The binder covers a stretch of β-sheet and its bordering loops on invasion protein IalB from Rhodobacterales. This surface mixes aromatic and aliphatic side chains with polar and charged ones. The binder is a nanobody, and all three of its binding loops, CDR1, CDR2 and CDR3, reach the target.

The target, possibly one domain of the full protein: MFHRPLSLALAASLALAAPALAQDEDQAEDGAAPQQQEQSPVEEMQPQAGELSMGQSADGSGEGGVGSTYIETEHGDWQQRCVRTEDGNDPCQLYQLLEDGNGNSVAEISVFALPDGQQAAAGATIITPLETLLTQQLTISVDDSQARRYPYTFCSQVGCFARIGFTPQEVTQLKRGADATVSIVPAAAPDDTVDLTVSLIGFTDGYEAVKAHNEEVRQ

The starting nanobody: EVQLVESGGGLVQPGRSLTLSCAASGFDYFEDQFGWYRQAPGKQRELVALILEVYTSYADSVKGRFTISRDNAKNSIYLQMNSLRPEDTALYYCAKREFTFTAKGVTSPIYWGQGTQVTVSS

Modelled complex:
């Protein structure tokens, strides 16, 4: 029985059917039956390898409580995402979920206007997967223009954040563009880039709407 | 001038809950980051929870037990602490990181509150 340790291997294999646990790694990160169904359309929008927790209430109240997020409206390919407040003066940002060439949600971008008098006209937050190679920086190119590099600011369990200032000229370029490309470098494949398309359809209308709205909220 | 005033600390038994509050003065942009940090006796100050806009993150030791939240209308930040353990005993600090955006990057000074004591013991 030792050369065919089927009896010993079966007993150890049943304990080592724990490797069947390794087979469930893609499912086991969300684990149980409901977590495995997290690959449904709704669950596909939730964070996995490059996923970000966007649009959920920070206080865990769920539906419409203070601190929860909601989509006020859409502007072309952009969402105007707002945060519910007790007095109803809800701040908003332009938001877009970014997909790679295979349709996987990899990153996200939020854009907001800054108060007058700052050096930048707008700010943006781009959140990338934790496995991003930070020393290569994030690059942005509008309509195949020369790419510009931006440093990452910090990482958290949500992802790695690039907090970016745009000059008035750069905002004008975004308003005139058809799309932009955000490029990141995976830490595991440092010679590769992942190119993420940002649609600029609706950017001008959305940016101006959010800017005007937030000026009222900040007053 | 940024001022942060924590409240809600106290003595509680293990397994109980406590809510910390942080009142922020001055002007708060939605794009600013807030956090809760703690310092136990004889230890370095450590991050407990962060909130930036709608994004939250937690130290592994508190994940699932603590919840950070923010009410922008009240300029207030909260830490709901459930299932408290003796090892959660610490001085808890509220912190604000202001972001100033420029064409070349951001600067982000951090401001600290005075702290509120949480003691978890029988």
């Amino acid at each position: 029985m030792f050369h065919r340790p089927l009896s010993l291997a079966l007993a150890a294999s049943l304990a080592l059917a724990a490797p069947a646990l390794a087979q469930d790694e893609d499912q086991a990160e969300d684990g149980a039956a409901p977590q495995q169904q997290e690959q449904s359309p709704v669950e596909e929008m939730q964070p996995q390898a490059g996923e970000l927790s966007m649009g959920q209430s920070a206080d865990g109240s769920g539906e419409g409580g203070v601190g929860s997020t909601y989509i006020e409206t859409e502007h072309g390919d952009w969402q105007q995402r707002c945060v519910r407040t007790e007095d109803g003066n809800d701040p908003c940002q332009l938001y877009q979920l970014l997909e790679d060439g295979n349709g996987n949600s990899v990153a996200e971008i939020s854009v907001f206007a800054l108060p007058d008098g700052q050096q930048a006209a707008a700010g943006a937050t781009i959140i990338t997967p934790l496995e991003t190679l930070l020393t290569q920086q994030l690059t942005i190119s509008v309509d195949d223009s020369q790419a510009r590099r931006y440093p990452y600011t910090f990482c958290s369990q949500v992802g790695c954040f690039a907090r970016i200032g745009f000059t008035p000229q750069e905002v004008t370029q975004l308003k005139r563009g058809a799309d932009a490309t955000v490029s990141i470098v995976p830490a595991a494949a440092p010679d590769d880039t992942v190119d993420l398309t940002v649609s600029l359809i609706g950017f001008t209308d959305g940016y101006e709407a959010v800017k005007a709205h937030n000026e009222e909220v900040r007053q | 001038e940024v001022q942060l005033v924590e409240s809600g600390g106290g003595l509680v038994q293990p397994g109980r809950s406590l809510t910390l509050s942080c009142a922020a003065s001055g002007f708060d942009y939605f794009e600013d980051q807030f956090g809760w940090y703690r310092q136990a006796p004889g230890k370095q100050r450590e991050l407990v929870a962060l909130i930036l806009e709608v994004y939250t993150s937690y130290a592994d030791s508190v994940k699932g037990r603590f919840t950070i939240s923010r009410d922008n209308a009240k300029n207030s930040i909260y830490l709901q602490m459930n299932s408290l353990r003796p090892e959660d005993t610490a001085l808890y600090y509220c912190a604000k990181r202001e972001f100033t955006f420029t064409a070349k990057g951001v600067t982000s000074p951090i401001y600290w509150g005075q702290g509120t004591q949480v003691t978890v013991s029988s």

All structures and outcomes here are computed predictions, and real binding may differ.

Initially, the binder's CDR1 lies near target Val83, Pro91 and Pro115, CDR2 covers Phe154 and Phe161, and CDR3 reaches Phe112 and Leu114. Each loop also meets target Arg163. Every trial modifies the best design so far, called the parent sequence.

## Trial 1: F30V+F101H+T102K

Under F30V+F101H+T102K, predicted binding is worse, and the parent sequence stays. In CDR1, Phe30 rests on target Val83 and Pro91, whereas Val30 finds no lasting partner. In CDR3, Phe101 nestles among target Phe112, Leu114, Gly123 and Arg163 through Gly165, but the more polar His101 meets only Ala120 and Gly165. Lys102 leaves target Gln119, and the binder docks differently. Lost hydrophobic packing is a plausible cause, though no substitution is tested alone.

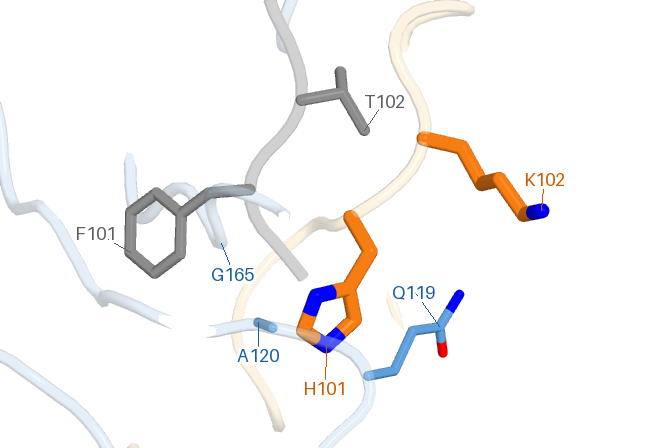
F101H and T102K near target Gln119, Ala120 and Gly165, with the old binder laid onto the new pose, old side chains gray, new ones orange and target residues blue. In every panel, a dashed line is a polar contact in that particular model; the text follows the consensus of the predictions, so the two can differ.

## Trial 2: F34M

In the F34M variant, recognition of the target is predicted to improve, so Met34 joins the parent sequence. Neither side chain at this CDR1 position makes steady contact with the target. The binder shifts, so the more flexible methionine may act indirectly, by changing how the loop sits.

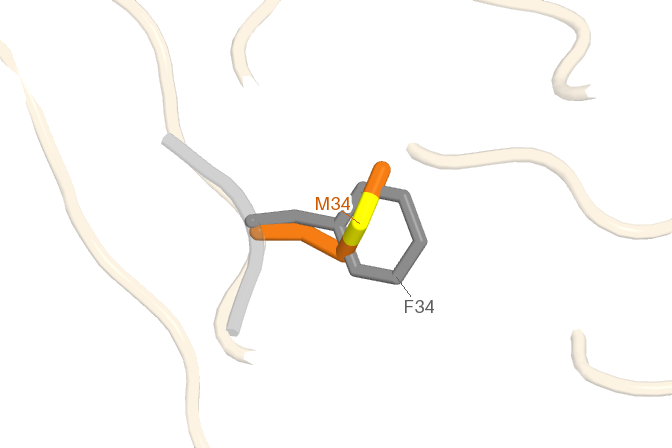
F34M, with the old binder laid onto the new pose and no target residue close enough to draw.

## Trial 3: E98K

E98K against the parent sequence is roughly a tie in predicted binding, and it is not kept. Neither glutamate nor lysine at this CDR3 position engages the target, which may be why reversing the charge matters little. The binder shifts, and its Tyr55 loses contact with target Val158.

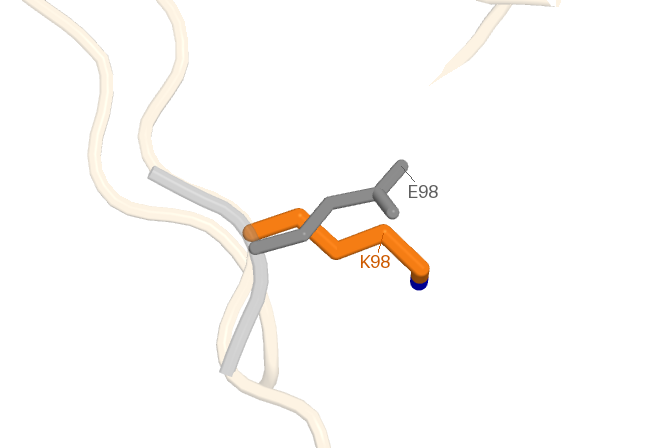
E98K, with no target residue near enough to show.

## Trial 4: E31L+T102G

Under E31L+T102G, modelled binding is far worse, and the pair is dropped. In the parent sequence, Glu31 of CDR1 lies against target Leu114. Leu31 instead meets Gln93 and Phe112, with a backbone hydrogen bond to Arg163. The binder sits differently, and its position 102 goes from grazing target Gln119, Ala120 and Gly165 to grazing Arg148 through Tyr150. That displacement may matter more than either side chain's own chemistry.

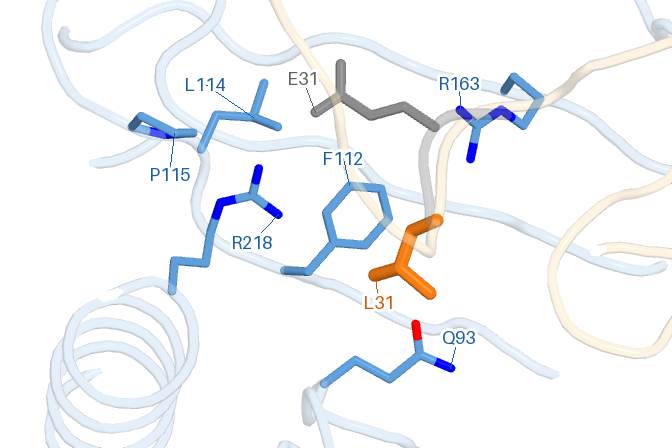
E31L among target Gln93, Phe112, Leu114 and Arg163.

## Trial 5: F30L+A103Y

The F30L+A103Y variant is expected to recognize the target far more poorly and is set aside. Binder Phe30 by now lies against target Pro91, Cys92, Gln93 and Phe112, while Ala103 in CDR3 skims Gln119 and Thr167. The variant cannot be placed reliably, so its contacts are unknown. Losing a well-packed ring, adding a bulky one, or both could be responsible.

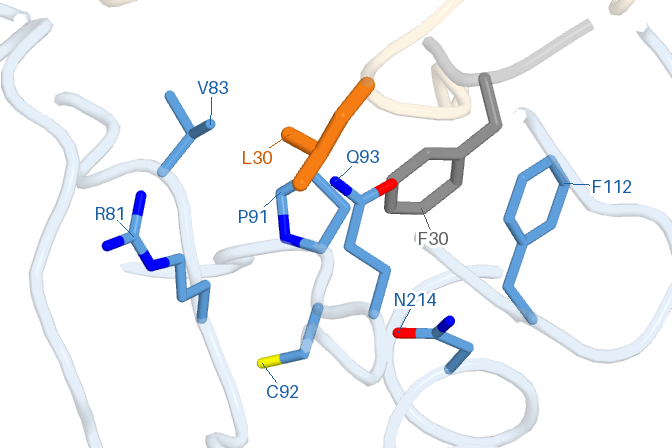
F30L with target Pro91, Cys92, Gln93 and Phe112.

## Trial 6: E31I+Q33M+A103T

Between E31I+Q33M+A103T and the parent sequence, the predicted advantage goes to the variant, and all three substitutions carry forward. Ile31 keeps the contact with target Leu114, adding Pro115 and a backbone hydrogen bond to Arg163. Also in CDR1, Met33 settles onto target Phe154, which Gln33 only brushes. Thr103 firms up alanine's faint contacts with target Gln119 and Thr167. Closer packing in a shifted pose probably helps, but the credit cannot be divided.

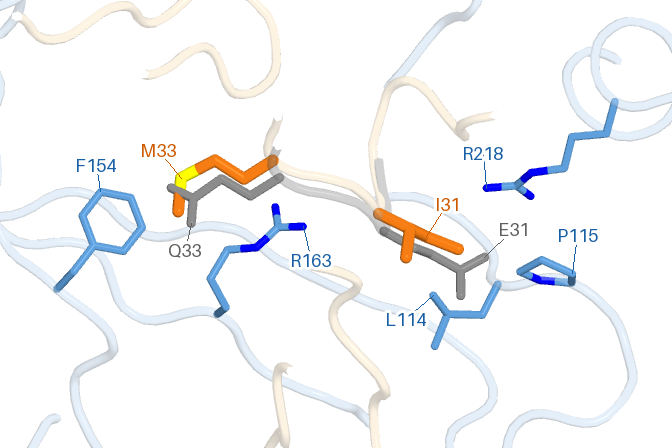
E31I and Q33M beside target Leu114, Pro115, Phe154 and Arg163.

## Trial 7: A59F+F101Q

Under A59F+F101Q, computed binding is far worse, and the parent sequence stands. Position 59 in CDR2 has no stable target contact in either form. Gln101 only grazes target Ala120 and Gly165, giving up phenylalanine's broad packing and its backbone hydrogen bond to Gln118. CDR1 contacts rearrange too. A polar amide seems a poor replacement for the ring, although an indirect effect of Phe59 remains possible.

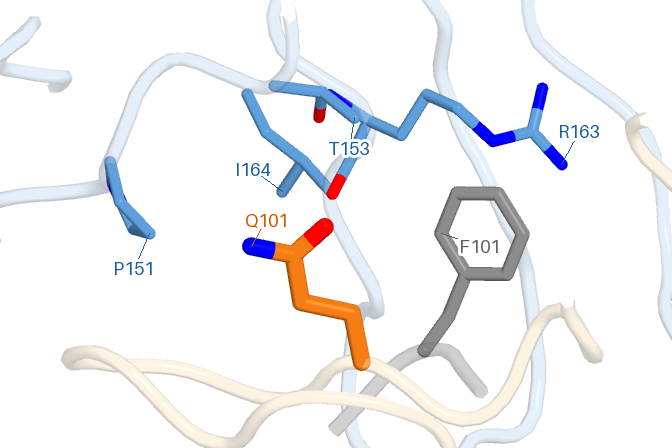
F101Q near target Pro151, Thr153, Arg163 and Ile164, with the old binder laid onto the new pose.

## Trial 8: S57R

In the S57R variant, predicted recognition is far poorer, so serine stays. Ser57 in CDR2 only lightly touches target Ser156, yet with arginine no dependable pose emerges. So faint a contact does not explain the loss. Perhaps a long, charged side chain cannot fit here.

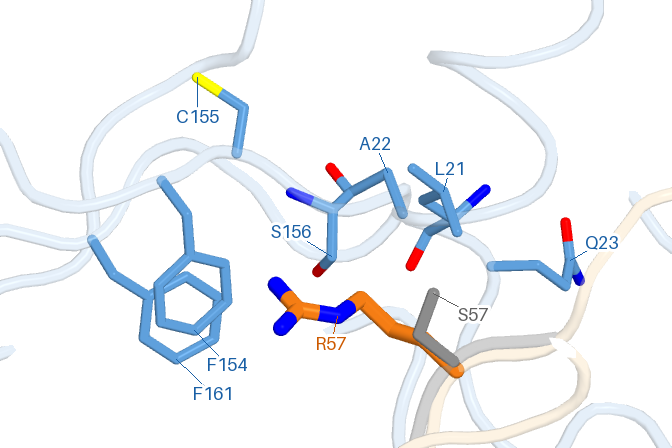
S57R laid onto the earlier design's pose, near target Phe154, Cys155, Ser156 and Phe161.

## Trial 9: L52V+F99Y

Compared with L52V+F99Y, the parent sequence has the advantage in modelled binding and is retained. Leu52 in CDR2 fits against target Phe154, Phe161 and Arg163, while the shorter valine scarcely reaches Arg163. In CDR3, Tyr99 keeps phenylalanine's contacts with target Thr153 and Arg163 but loses Phe154. Both positions thus let go of the same aromatic ring, which may explain the decline.

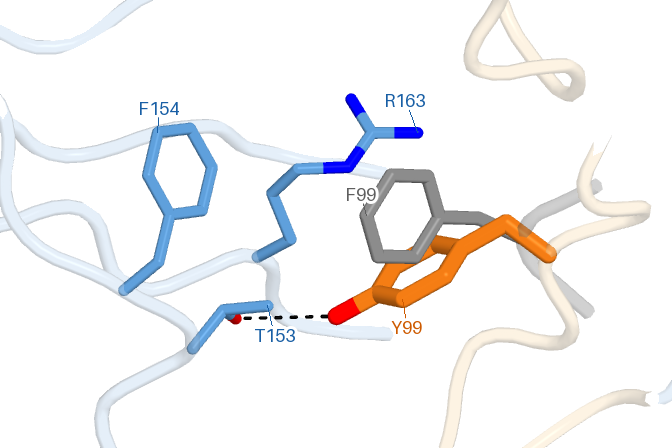
F99Y beside target Thr153, Phe154 and Arg163.

## Trial 10: L50M+Y58H+T100V

Under L50M+Y58H+T100V, binding is expected to be far worse, and none is kept. In the parent sequence's CDR2, Leu50 has no regular target partner and Tyr58 skims target Gln157, while Thr100 in CDR3 brushes Gln118. The variant's placement is too uncertain to read, and these sparse contacts leave the result unexplained.

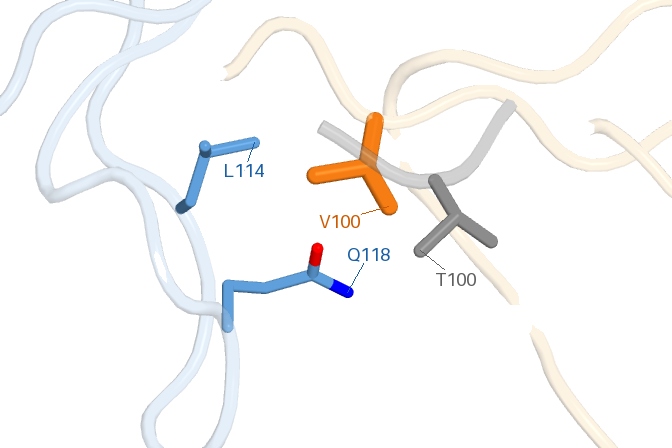
T100V laid onto the earlier design's pose, near target Leu114 and Gln118.

## Trial 11: I31L+T102G

In the I31L+T102G variant, computed recognition is better, making it the new parent sequence. Leu31 holds target Pro115, trades Leu114 for Gln118 and loses the backbone hydrogen bond to Arg163. Gly102 keeps threonine's light contacts, but neighboring Phe101 gains a backbone-to-backbone hydrogen bond with target Gln119, perhaps helped by glycine's flexibility. Binder Tyr55 also gains packing against target Glu108, and binder Tyr58 a backbone hydrogen bond to Gln157.

Leu31 and Gly102 also appear in the unsuccessful variant of trial 4. Only Met33 and Thr103 distinguish this design from that one, suggesting that the pair's value depends on its neighbors.

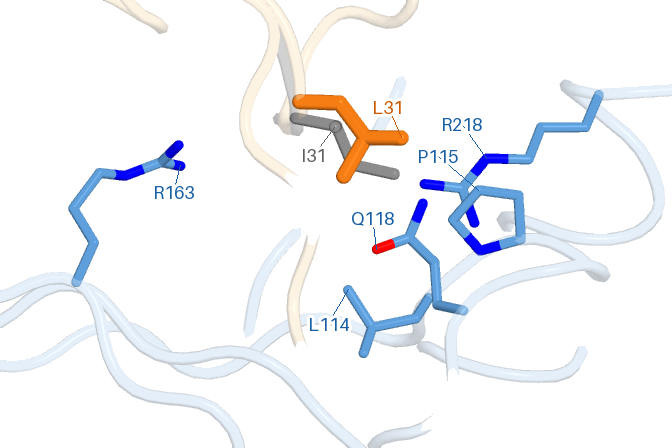
I31L among target Leu114, Pro115, Gln118 and Arg163.

## Trial 12: Y55K

Y55K versus the parent sequence gives a large predicted advantage to the parent, so tyrosine remains. Tyr55 in CDR2 hydrogen-bonds to target Glu108 and lays its ring against Ile127, Val158 and Phe161. Lysine might look like a partner for that glutamate, but the binder docks differently, putting Lys55 by target Thr85, Asn89 and Pro91, with a salt bridge to Asp87. The new charge pair apparently cannot replace tyrosine's combination of packing and hydrogen bonding.

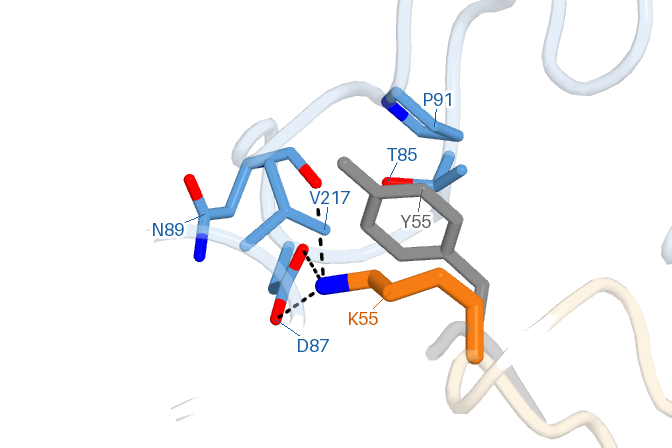
Y55K near target Thr85, Asp87, Asn89 and Pro91, with the old binder laid onto the new pose.

## Trial 13: F101Y+T103A+V106T

Under F101Y+T103A+V106T, predicted binding is far worse, and these CDR3 substitutions are discarded. In an altered pose, Tyr101 touches target Gln119, Ala120 and Gly165 but loses Phe112, Leu114 and the backbone hydrogen bonds. Ala103 leaves target Gln119 and Thr167, and Thr106 loses valine's contact with Ile164. Hydroxyl groups may be unwelcome on this largely nonpolar patch, though the individual effects cannot be separated.

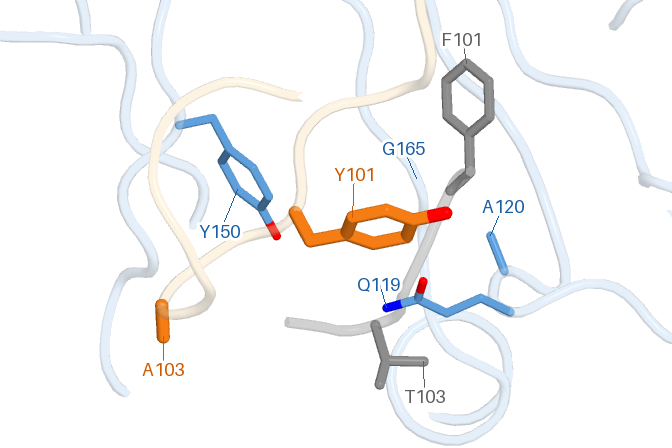
F101Y and T103A near target Gln119, Ala120, Tyr150 and Gly165, with the old binder laid onto the new pose.

## Trial 14: V54M+E98K+T103A

In the V54M+E98K+T103A variant, modelled recognition is poorer, leaving the parent sequence unchanged. Met54 in CDR2 keeps valine's contact with target Thr69 and adds Arg81 and Tyr95. However, Ala103 loses target Gln119 and Thr167, while binder Phe30 slips off Pro91 and binder Val106 off Ile164. Lys98 again has no steady partner and is about neutral alone in trial 3, so the other substitutions are likelier causes.

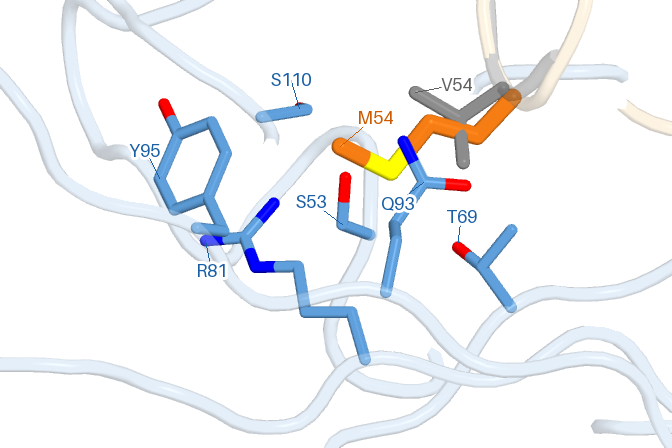
V54M near target Thr69, Arg81 and Tyr95, with the old binder laid onto the new pose.

## What this target wants

The best design comes from trial 11. It carries E31L+Q33M+F34M+T102G+A103T relative to the start, and its predicted binding is far better, with a confidently modelled interface.

Its sequence: EVQLVESGGGLVQPGRSLTLSCAASGFDYFLDMMGWYRQAPGKQRELVALILEVYTSYADSVKGRFTISRDNAKNSIYLQMNSLRPEDTALYYCAKREFTFGTKGVTSPIYWGQGTQVTVSS

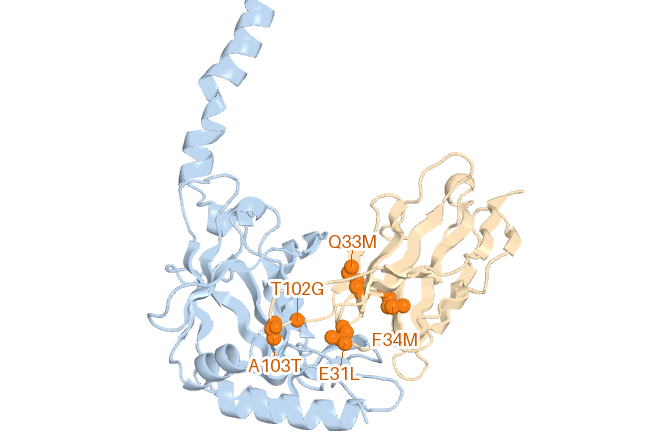
The whole final complex, with the target pale blue, the binder pale orange and side chains that differ from the start as orange spheres.

The predictions favor hydrophobic packing around target Arg163, which forms a salt bridge with binder Glu53. On one side, binder Phe30 and Phe101 share target Phe112, and the backbone of Phe101 bonds to the target loop from Gln118 to Ala120. On the other, binder Met33, Leu52 and Phe99 gather on target Phe154, while binder Tyr55 offers a ring to Phe161 and a hydroxyl to Glu108. Leu31 and Gly102 are favored in the company of Met33 and Thr103, and Met34 appears to help indirectly.

The predictions argue against lysine at binder position 55 and arginine at 57. Less directly, since the evidence comes from combined substitutions, they disfavor smaller side chains at 30 and 52, more polar ones at 101, and a return to alanine at 103.